The starting design was a 93-residue, three-helix minibinder modeled against a bacterial GRAM domain-containing protein, or possibly a single domain of it. All structures and binding outcomes here were computed, and none was tested by experiment.

Target sequence: MKHEMLPDEKVIDTWTILYETPKGGKYNGKLTVTSKRLLYDAKFDVSSKGLIEEALFIKWGSEDFVVIPKDRIKEVEVAKSFFSKKVVLTLDNGSKHTFNYGMLNIDPVANAIMKK

Starting binder sequence: DKKKEEIIEKLSELASELQEIIKYLKNAEDHEVDDDEIEDILDFLQIIIFIVEELLDEFEDEEDDEEIKKLIAIIIKKLKIATKKLKRYLSKQ

Computed backbone of the complex, before any changes:
Amino acid sequence: MKHEMLPDEKVIDTWTILYETPKGGKYNGKLTVTSKRLLYDAKFDVSSKGLIEEALFIKWGSEDFVVIPKDRIKEVEVAKSFFSKKVVLTLDNGSKHTFNYGMLNIDPVANAIMKK
Amino acid sequence: DKKKEEIIEKLSELASELQEIIKYLKNAEDHEVDDDEIEDILDFLQIIIFIVEELLDEFEDEEDDEEIKKLIAIIIKKLKIATKKLKRYLSKQ
Repeated sequence: MKHEMLPDEKVIDTWTILYETPKGGKYNGKLTVTSKRLLYDAKFDVSSKGLIEEALFIKWGSEDFVVIPKDRIKEVEVAKSFFSKKVVLTLDNGSKHTFNYGMLNIDPVANAIMKK
Repeated sequence: DKKKEEIIEKLSELASELQEIIKYLKNAEDHEVDDDEIEDILDFLQIIIFIVEELLDEFEDEEDDEEIKKLIAIIIKKLKIATKKLKRYLSKQ
């Protein structure tokens, strides 16, 4: 990751987690949560339709980088179902950003996002 | 070391959750599966694939990866089973 830390900014933790964009795109990548920001390094675009076998072991070369300052986050919602544990962030511009951890424990991710 | 133990614990959890998915899909002919559940399962399989690919890049060295290699192989086998069952279910719809 090529991002410089802000003054007094500390890394809290990093997760491999699915990111669902406001427009419905899906990416596999790495979420780093700091004291001030969320830094998401989108490694794979996995928004493909119905080609599950090809997606299992194929690496698609697409990289994006998303920065979400914590002070832009208006609401943090944890949504849990049997197969899906995710946190939904509503920013001050109304956009919704979702980090989906599947059946894994989302609570540490949500806690890190809310921590200053 | 501590990092290795954390990775083993995560891989064990993935294998367990994959087995739950396989069990659920095995009985799919006996019950309806919600479209939202199918999408959630697909999303989780995608997360597991990325985790496995990252770990395969890290553990090309021989010394520290025997137990981890075994767990990854189990996960890959379960991923293939889950995918095949999901494909069969979707082809009947």

The binder's second helix lay across the target's strands, with Ile47 against target Leu18 and Tyr101, Phe50 against the surface around target Thr16 and Asn28, and Phe44 on target Gly102, Met103 and Leu104. Binder Glu39 and Asp43 formed salt bridges with target Lys26. The first helix helped cover target Phe83, Met103 and Leu104, while the third reached the loop carrying target Ile52 and Glu53.

In the first step, D40I+I49L+L86F+K87L made predicted binding much weaker. Binder Asp40 had rested on target Phe83 and Ser84, Ile49 had touched target Leu56, and Lys87 had paired with target Glu53, while Leu86 had no stable contact. The variant could not be docked reliably. Trading two charged residues for hydrophobic ones may have cost useful polar interactions, but no single mutation could be blamed.

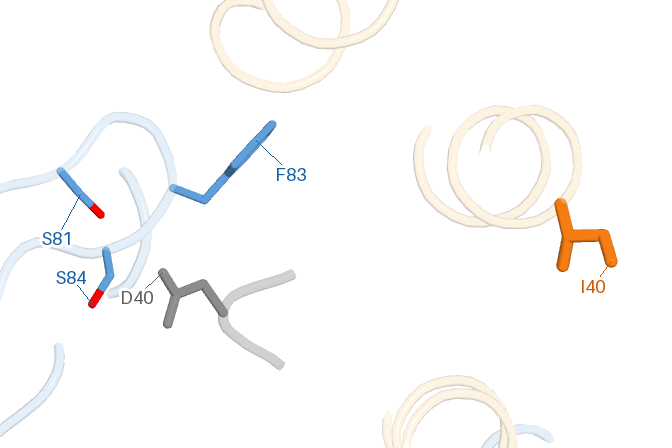
D40I, overlaid on the earlier pose, near target Ser81, Phe83 and Ser84, with the old side chain gray, the new one orange and target residues blue. Each close-up shows one of several predicted models, with close polar atoms joined by dashes; the text counts only contacts that most of the models share.

The predicted consequence of E17V+D40V+E53M+T83D was greatly weakened binding. Binder Glu17 had lain against target Met103, Asp40 against Phe83 and Ser84, and Thr83 against target Ile52 and Glu53; the binder's own Glu53 had only grazed the target. No dependable pose emerged. An aspartate at position 83 might have repelled the target's nearby glutamate.

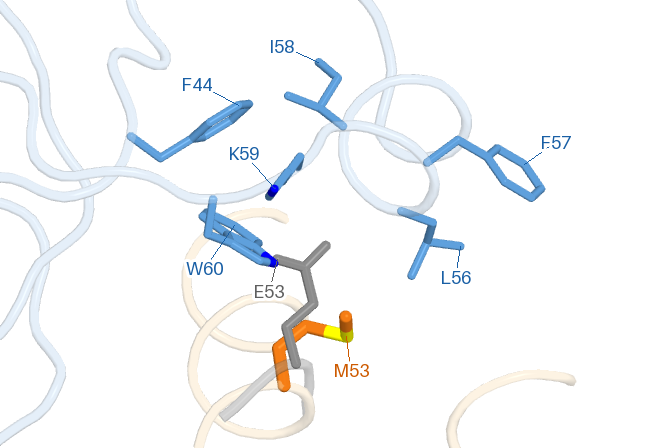
E53M near target Leu56, Phe57, Ile58 and Lys59.

E37P+E39Y+D40K+F50M was worth a look, because it severely impaired modeled binding. The set removed binder Glu39's salt bridge partner role with target Lys26, altered two neighbors of target Phe83, and replaced the Phe50 ring that had spanned target Thr16, Asn28, Gly29, Lys43 and Phe44. The variant's placement was uncertain. Flexible methionine may have covered that surface poorly, and proline may have disturbed the helix.

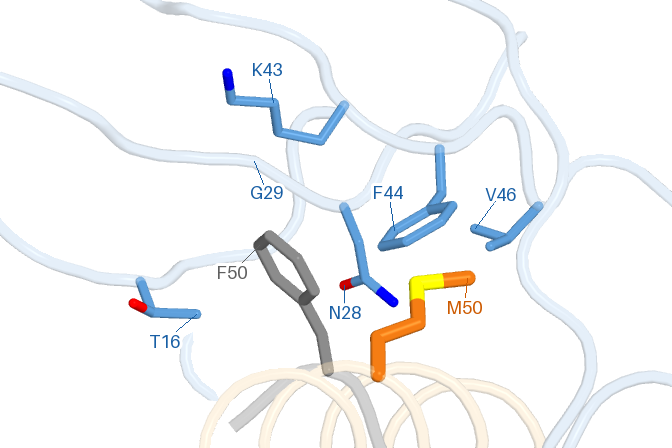
F50M, overlaid on the earlier pose, among target Thr16, Asn28, Gly29, Lys43 and Phe44.

The I21E+L42I+F44V variant was compared with the running best, and its predicted binding was judged far worse. Binder Ile21 had contacted target Phe83 and Met103, Leu42 had met target Ile52, and Phe44 had covered target Gly102 through Leu104. With no trustworthy pose, the likely explanation came from chemistry: one hydrophobic patch faced both a new charge and a much smaller side chain.

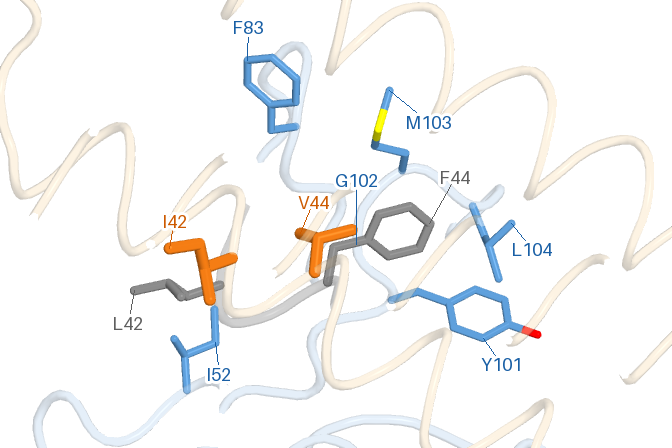
F44V and L42I, overlaid on the earlier pose, with target Ile52, Phe83 and Tyr101 through Leu104.

The computed verdict on K10W+E17I+F50V+T83M was sharply reduced binding. Binder Lys10 had only brushed target Tyr101, while Glu17 and Thr83 had rested on target Met103 and Ile52, respectively. Again no reliable complex formed. Valine probably could not span the surface that Phe50 had covered, although the other mutations could have contributed.

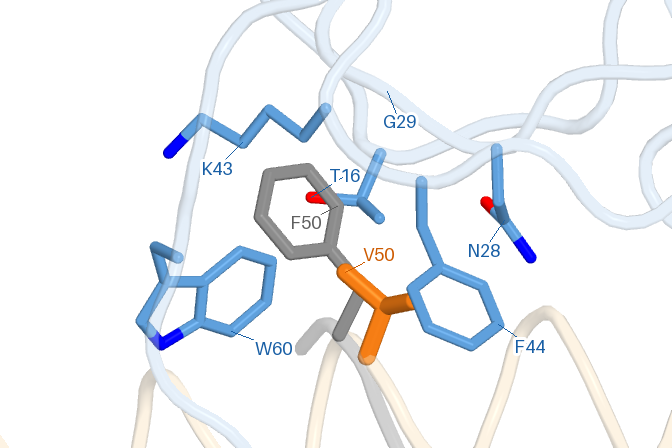
F50V near target Thr16, Asn28, Gly29, Lys43 and Phe44.

L42K+D43A+T83N made predicted binding weaker. Binder Asp43 had touched target Leu18 and paired with Lys26, despite sitting near the like-charged target Glu20; alanine kept only a faint contact with Leu18. Binder Glu39 also lost its bridge to Lys26. Lys42 gave up leucine's contact with target Ile52, and Asn83 kept Ile52 but no longer met target Glu53. Losing both salt bridges to Lys26 was a plausible cause.

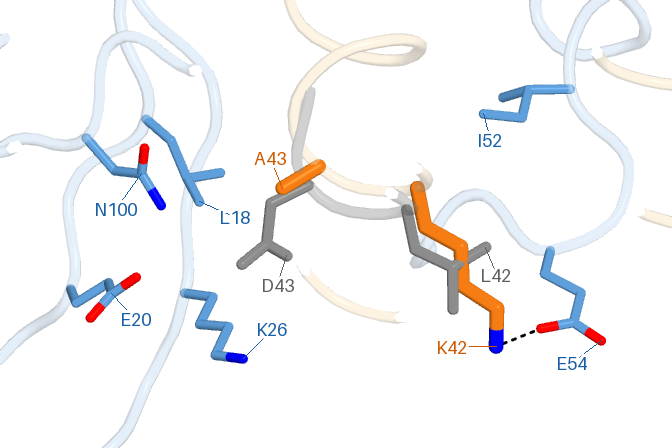
D43A and L42K with target Leu18, Glu20, Lys26 and Ile52.

The modeled consequence of I41W was drastically weakened binding. Binder Ile41 had sat against target Phe83, and with tryptophan there the binder could not be placed with confidence. This lone mutation suggested that the space beside Phe83 suited a compact hydrophobic side chain and could not accommodate a bulky double ring.

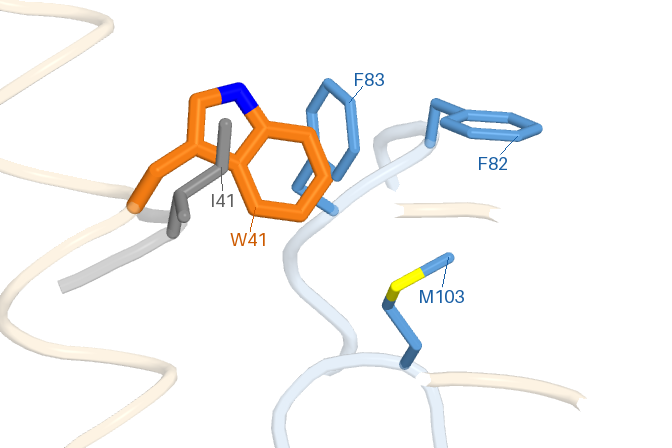
I41W, overlaid on the earlier pose, beside target Phe82, Phe83 and Met103.

I47L merited a look, because it improved predicted binding. Binder Ile47 had contacted target Leu18 and Tyr101; leucine kept Tyr101 and exchanged Leu18 for Thr16 and Ile17. Leucine branches farther from the backbone and favors helices, so it may have fitted this strand surface more comfortably. The gain came even though binder Gln46 and Glu54 lost hydrogen bonds to target Asn28 and Thr16, and Phe50 lost contact with Gly29. This variant became the running best.

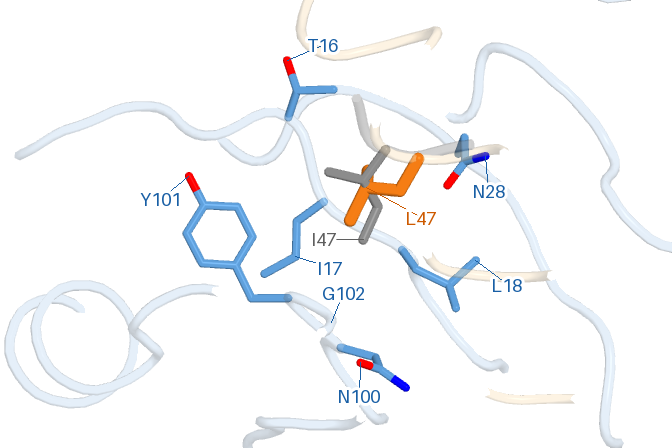
I47L among target Thr16, Ile17, Leu18 and Tyr101.

Set against the running best, K10R+E39D+I51T+D57P was judged worse in modeled binding. Binder Arg10 gained a hydrogen bond to target Tyr101, and the contacts just lost at Gln46, Phe50 and Glu54 returned. However, the shorter Asp39 no longer reached target Lys26, and Thr51 only skimmed target Thr16, where isoleucine had packed. Position 57 made no stable contact either way, though proline may have strained the helix. The added hydrogen bonds apparently did not cover these costs.

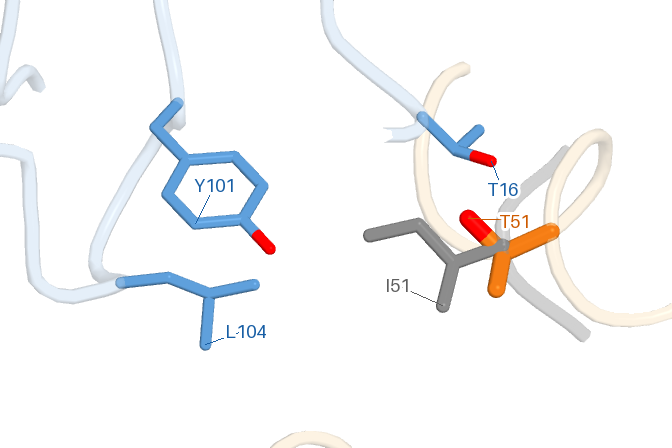
I51T near target Thr16, Tyr101 and Leu104.

The verdict on K10Q+L14V+F44Q+I76M was greatly reduced predicted binding. Binder Gln44 retained target Gly102 and Met103 and hydrogen-bonded to the Met103 backbone, but lost Leu104, as did the shortened Val14. Binder Glu37 also left target Phe83. Gln10 stayed marginal, while Met76 settled on target Leu56 and a few contacts appeared elsewhere, including binder Glu17 on Leu104. The result suggested that these could not replace hydrophobic cover over Leu104.

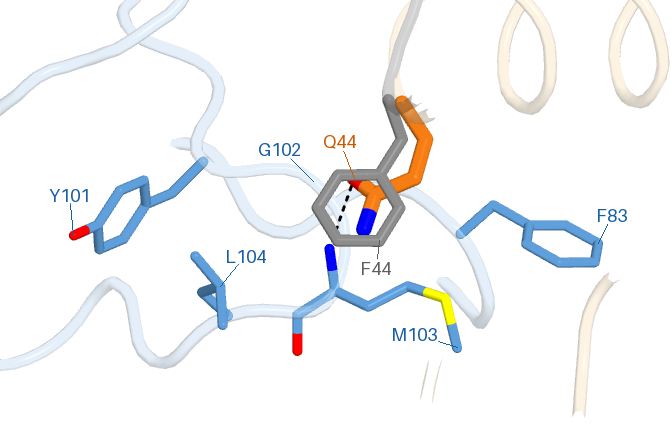
F44Q beside target Gly102, Met103 and Leu104.

K10I+E17D+Y24F+F44Y made predicted binding stronger. Binder Tyr44 preserved the aromatic cover of target Gly102 through Leu104, Phe24 stayed on target Phe83, and Asp17 stayed on Met103. Ile10 lost lysine's slight touch on target Tyr101. The hydrogen bonds from binder Gln46 and Glu54 came back, and Phe50 regained target Gly29 while losing target Phe44. The mutated residues' contacts changed too little to explain the gain, and all four were carried forward together.

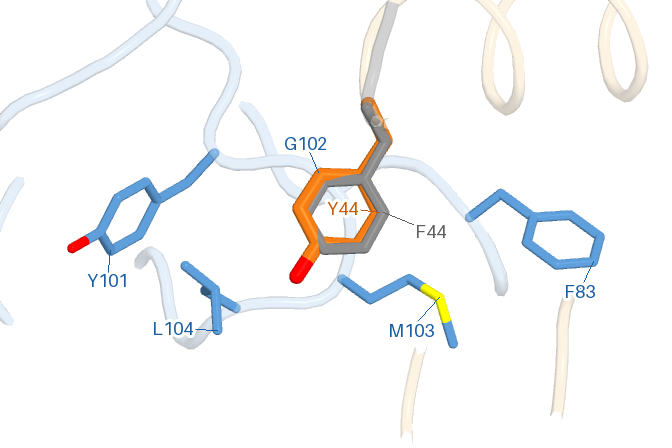
F44Y with target Phe83, Gly102, Met103 and Leu104.

The expected consequence of D43R+L47P+I49W+E54K was severely weakened binding. Binder Asp43 had paired with target Lys26, Glu54 had hydrogen-bonded to target Thr16, Leu47 had lain on the central strands, and Ile49 had met target Ile52. No credible pose remained. Two charge reversals, a mid-helix proline and a bulky tryptophan offered several possible causes.

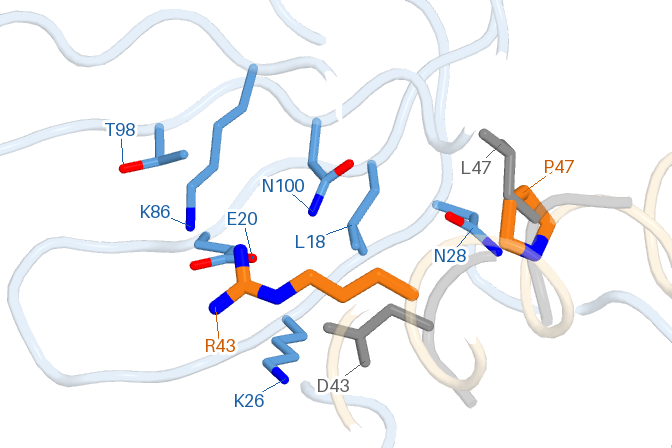
L47P and D43R, overlaid on the earlier pose, near target Leu18, Glu20, Lys26 and Asn28.

I49N was worth a look, because it left predicted binding about the same. Binder Ile49 had touched target Ile52, whereas asparagine touched Leu56 in the same loop. This position evidently did not need a hydrophobic side chain, but the running best stayed as it was.

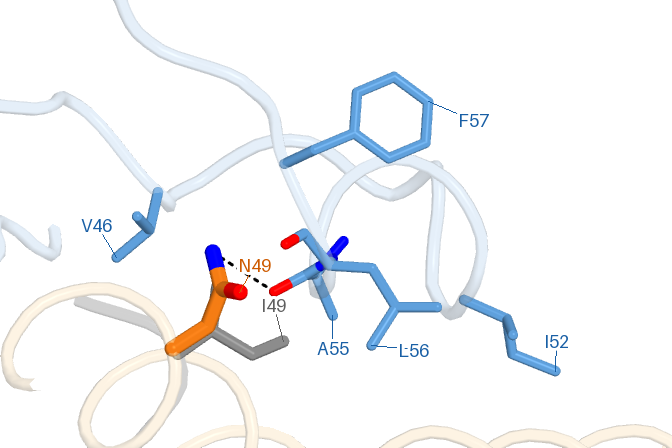
I49N near target Ile52, Ala55 and Leu56.

The I21E+I41R+V52K variant was weighed against the running best, and its computed binding was far worse. Binder Ile21 and Ile41 had both lain against target Phe83, with Ile21 also on Met103; Val52 had no lasting target contact. The variant found no convincing pose, probably because charges had replaced the hydrophobic surface around that ring.

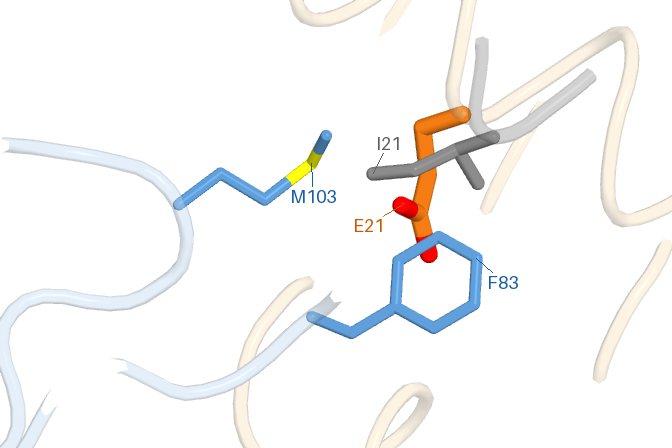
I21E, overlaid on the earlier pose, beside target Phe83 and Met103.

The verdict on L42S+I49N+E58R was improved predicted binding. Binder Asn49 now rested on target Ala55 and hydrogen-bonded to its backbone, in place of isoleucine's contact with Ile52. Ser42 grazed target Ile52, where leucine had no longer held a stable contact, and position 58 made none before or after. Elsewhere, binder Lys2 gained a salt bridge to target Asp13 and a hydrogen bond to the Thr14 backbone, and Phe50 recovered target Phe44. Since I49N alone had been neutral, the gain appeared to require at least one of its companions. All three joined the running best.

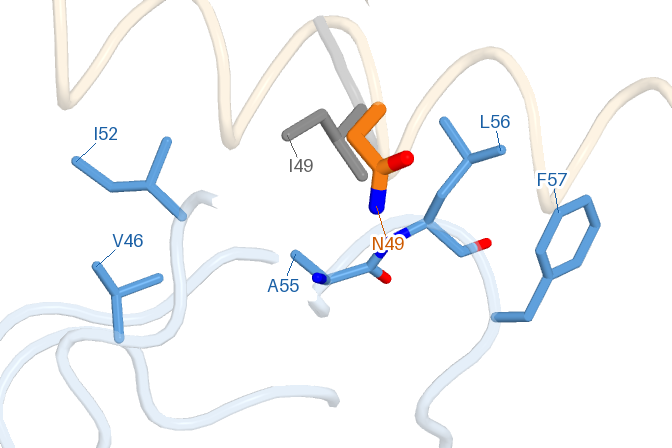
I49N with target Val46, Ile52, Ala55 and Leu56.

K2H+E20D+E37F+L47V made modeled binding much weaker. Binder His2 lost both of lysine's interactions with target Asp13 and Thr14. Val47 touched target Leu18 instead of Thr16, Ile17 and Tyr101, and the whole pose shifted. Binder Phe37 kept the contact with target Phe83, and Asp20 remained peripheral. Valine's shorter reach and the lost lysine were the likeliest causes.

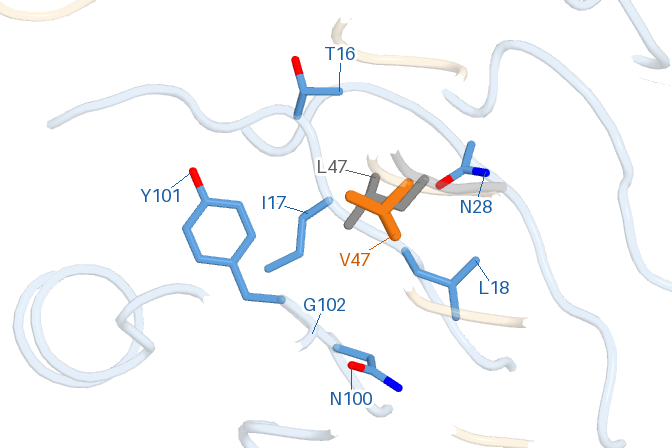
L47V among target Thr16, Ile17, Leu18 and Tyr101.

The best design overall carried K10I+E17D+Y24F+L42S+F44Y+I47L+I49N+E58R. Its predicted binding was far better than the starting design's, and its interface was modeled with confidence.

Final binder sequence: DKKKEEIIEILSELASDLQEIIKFLKNAEDHEVDDDEIEDISDYLQLINFIVEELLDRFEDEEDDEEIKKLIAIIIKKLKIATKKLKRYLSKQ

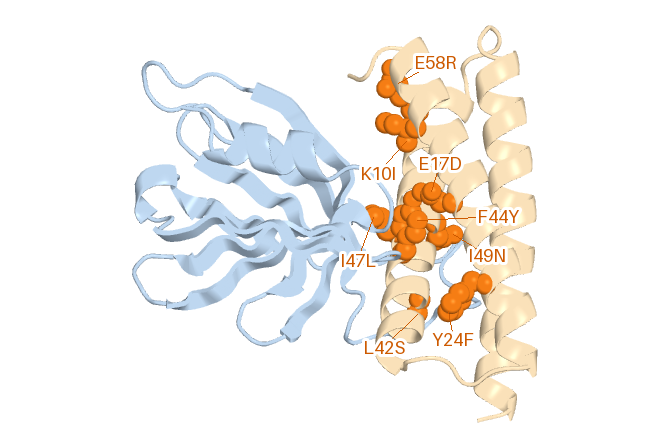
The whole final complex, with the target pale blue, the binder pale orange and side chains differing from the start as orange spheres.

The predictions favored a close-fitting hydrophobic center. Binder position 47 did best with leucine against target Thr16, Ile17 and Tyr101, the only gain traced to a single mutation. The better designs kept Phe50 and Ile51 over the Thr16 region, and an aromatic ring at 44, helped by Leu14, over target Gly102 through Leu104. Around target Phe83 they kept compact isoleucines at 21 and 41 and an aromatic ring at 24.

At the rim, the predictions favored binder Glu39 and Asp43 facing target Lys26, Asp40 beside Ser84, Glu54 at Thr16, and Lys2 reaching Asp13, with asparagine acceptable at 49. They argued most directly against tryptophan at 41. With less certainty, because the mutations came in sets, they also argued against charges at 21 or 41, smaller nonaromatic side chains at 44 or 50, valine at 47, prolines in the second helix, and removing the acids that faced Lys26.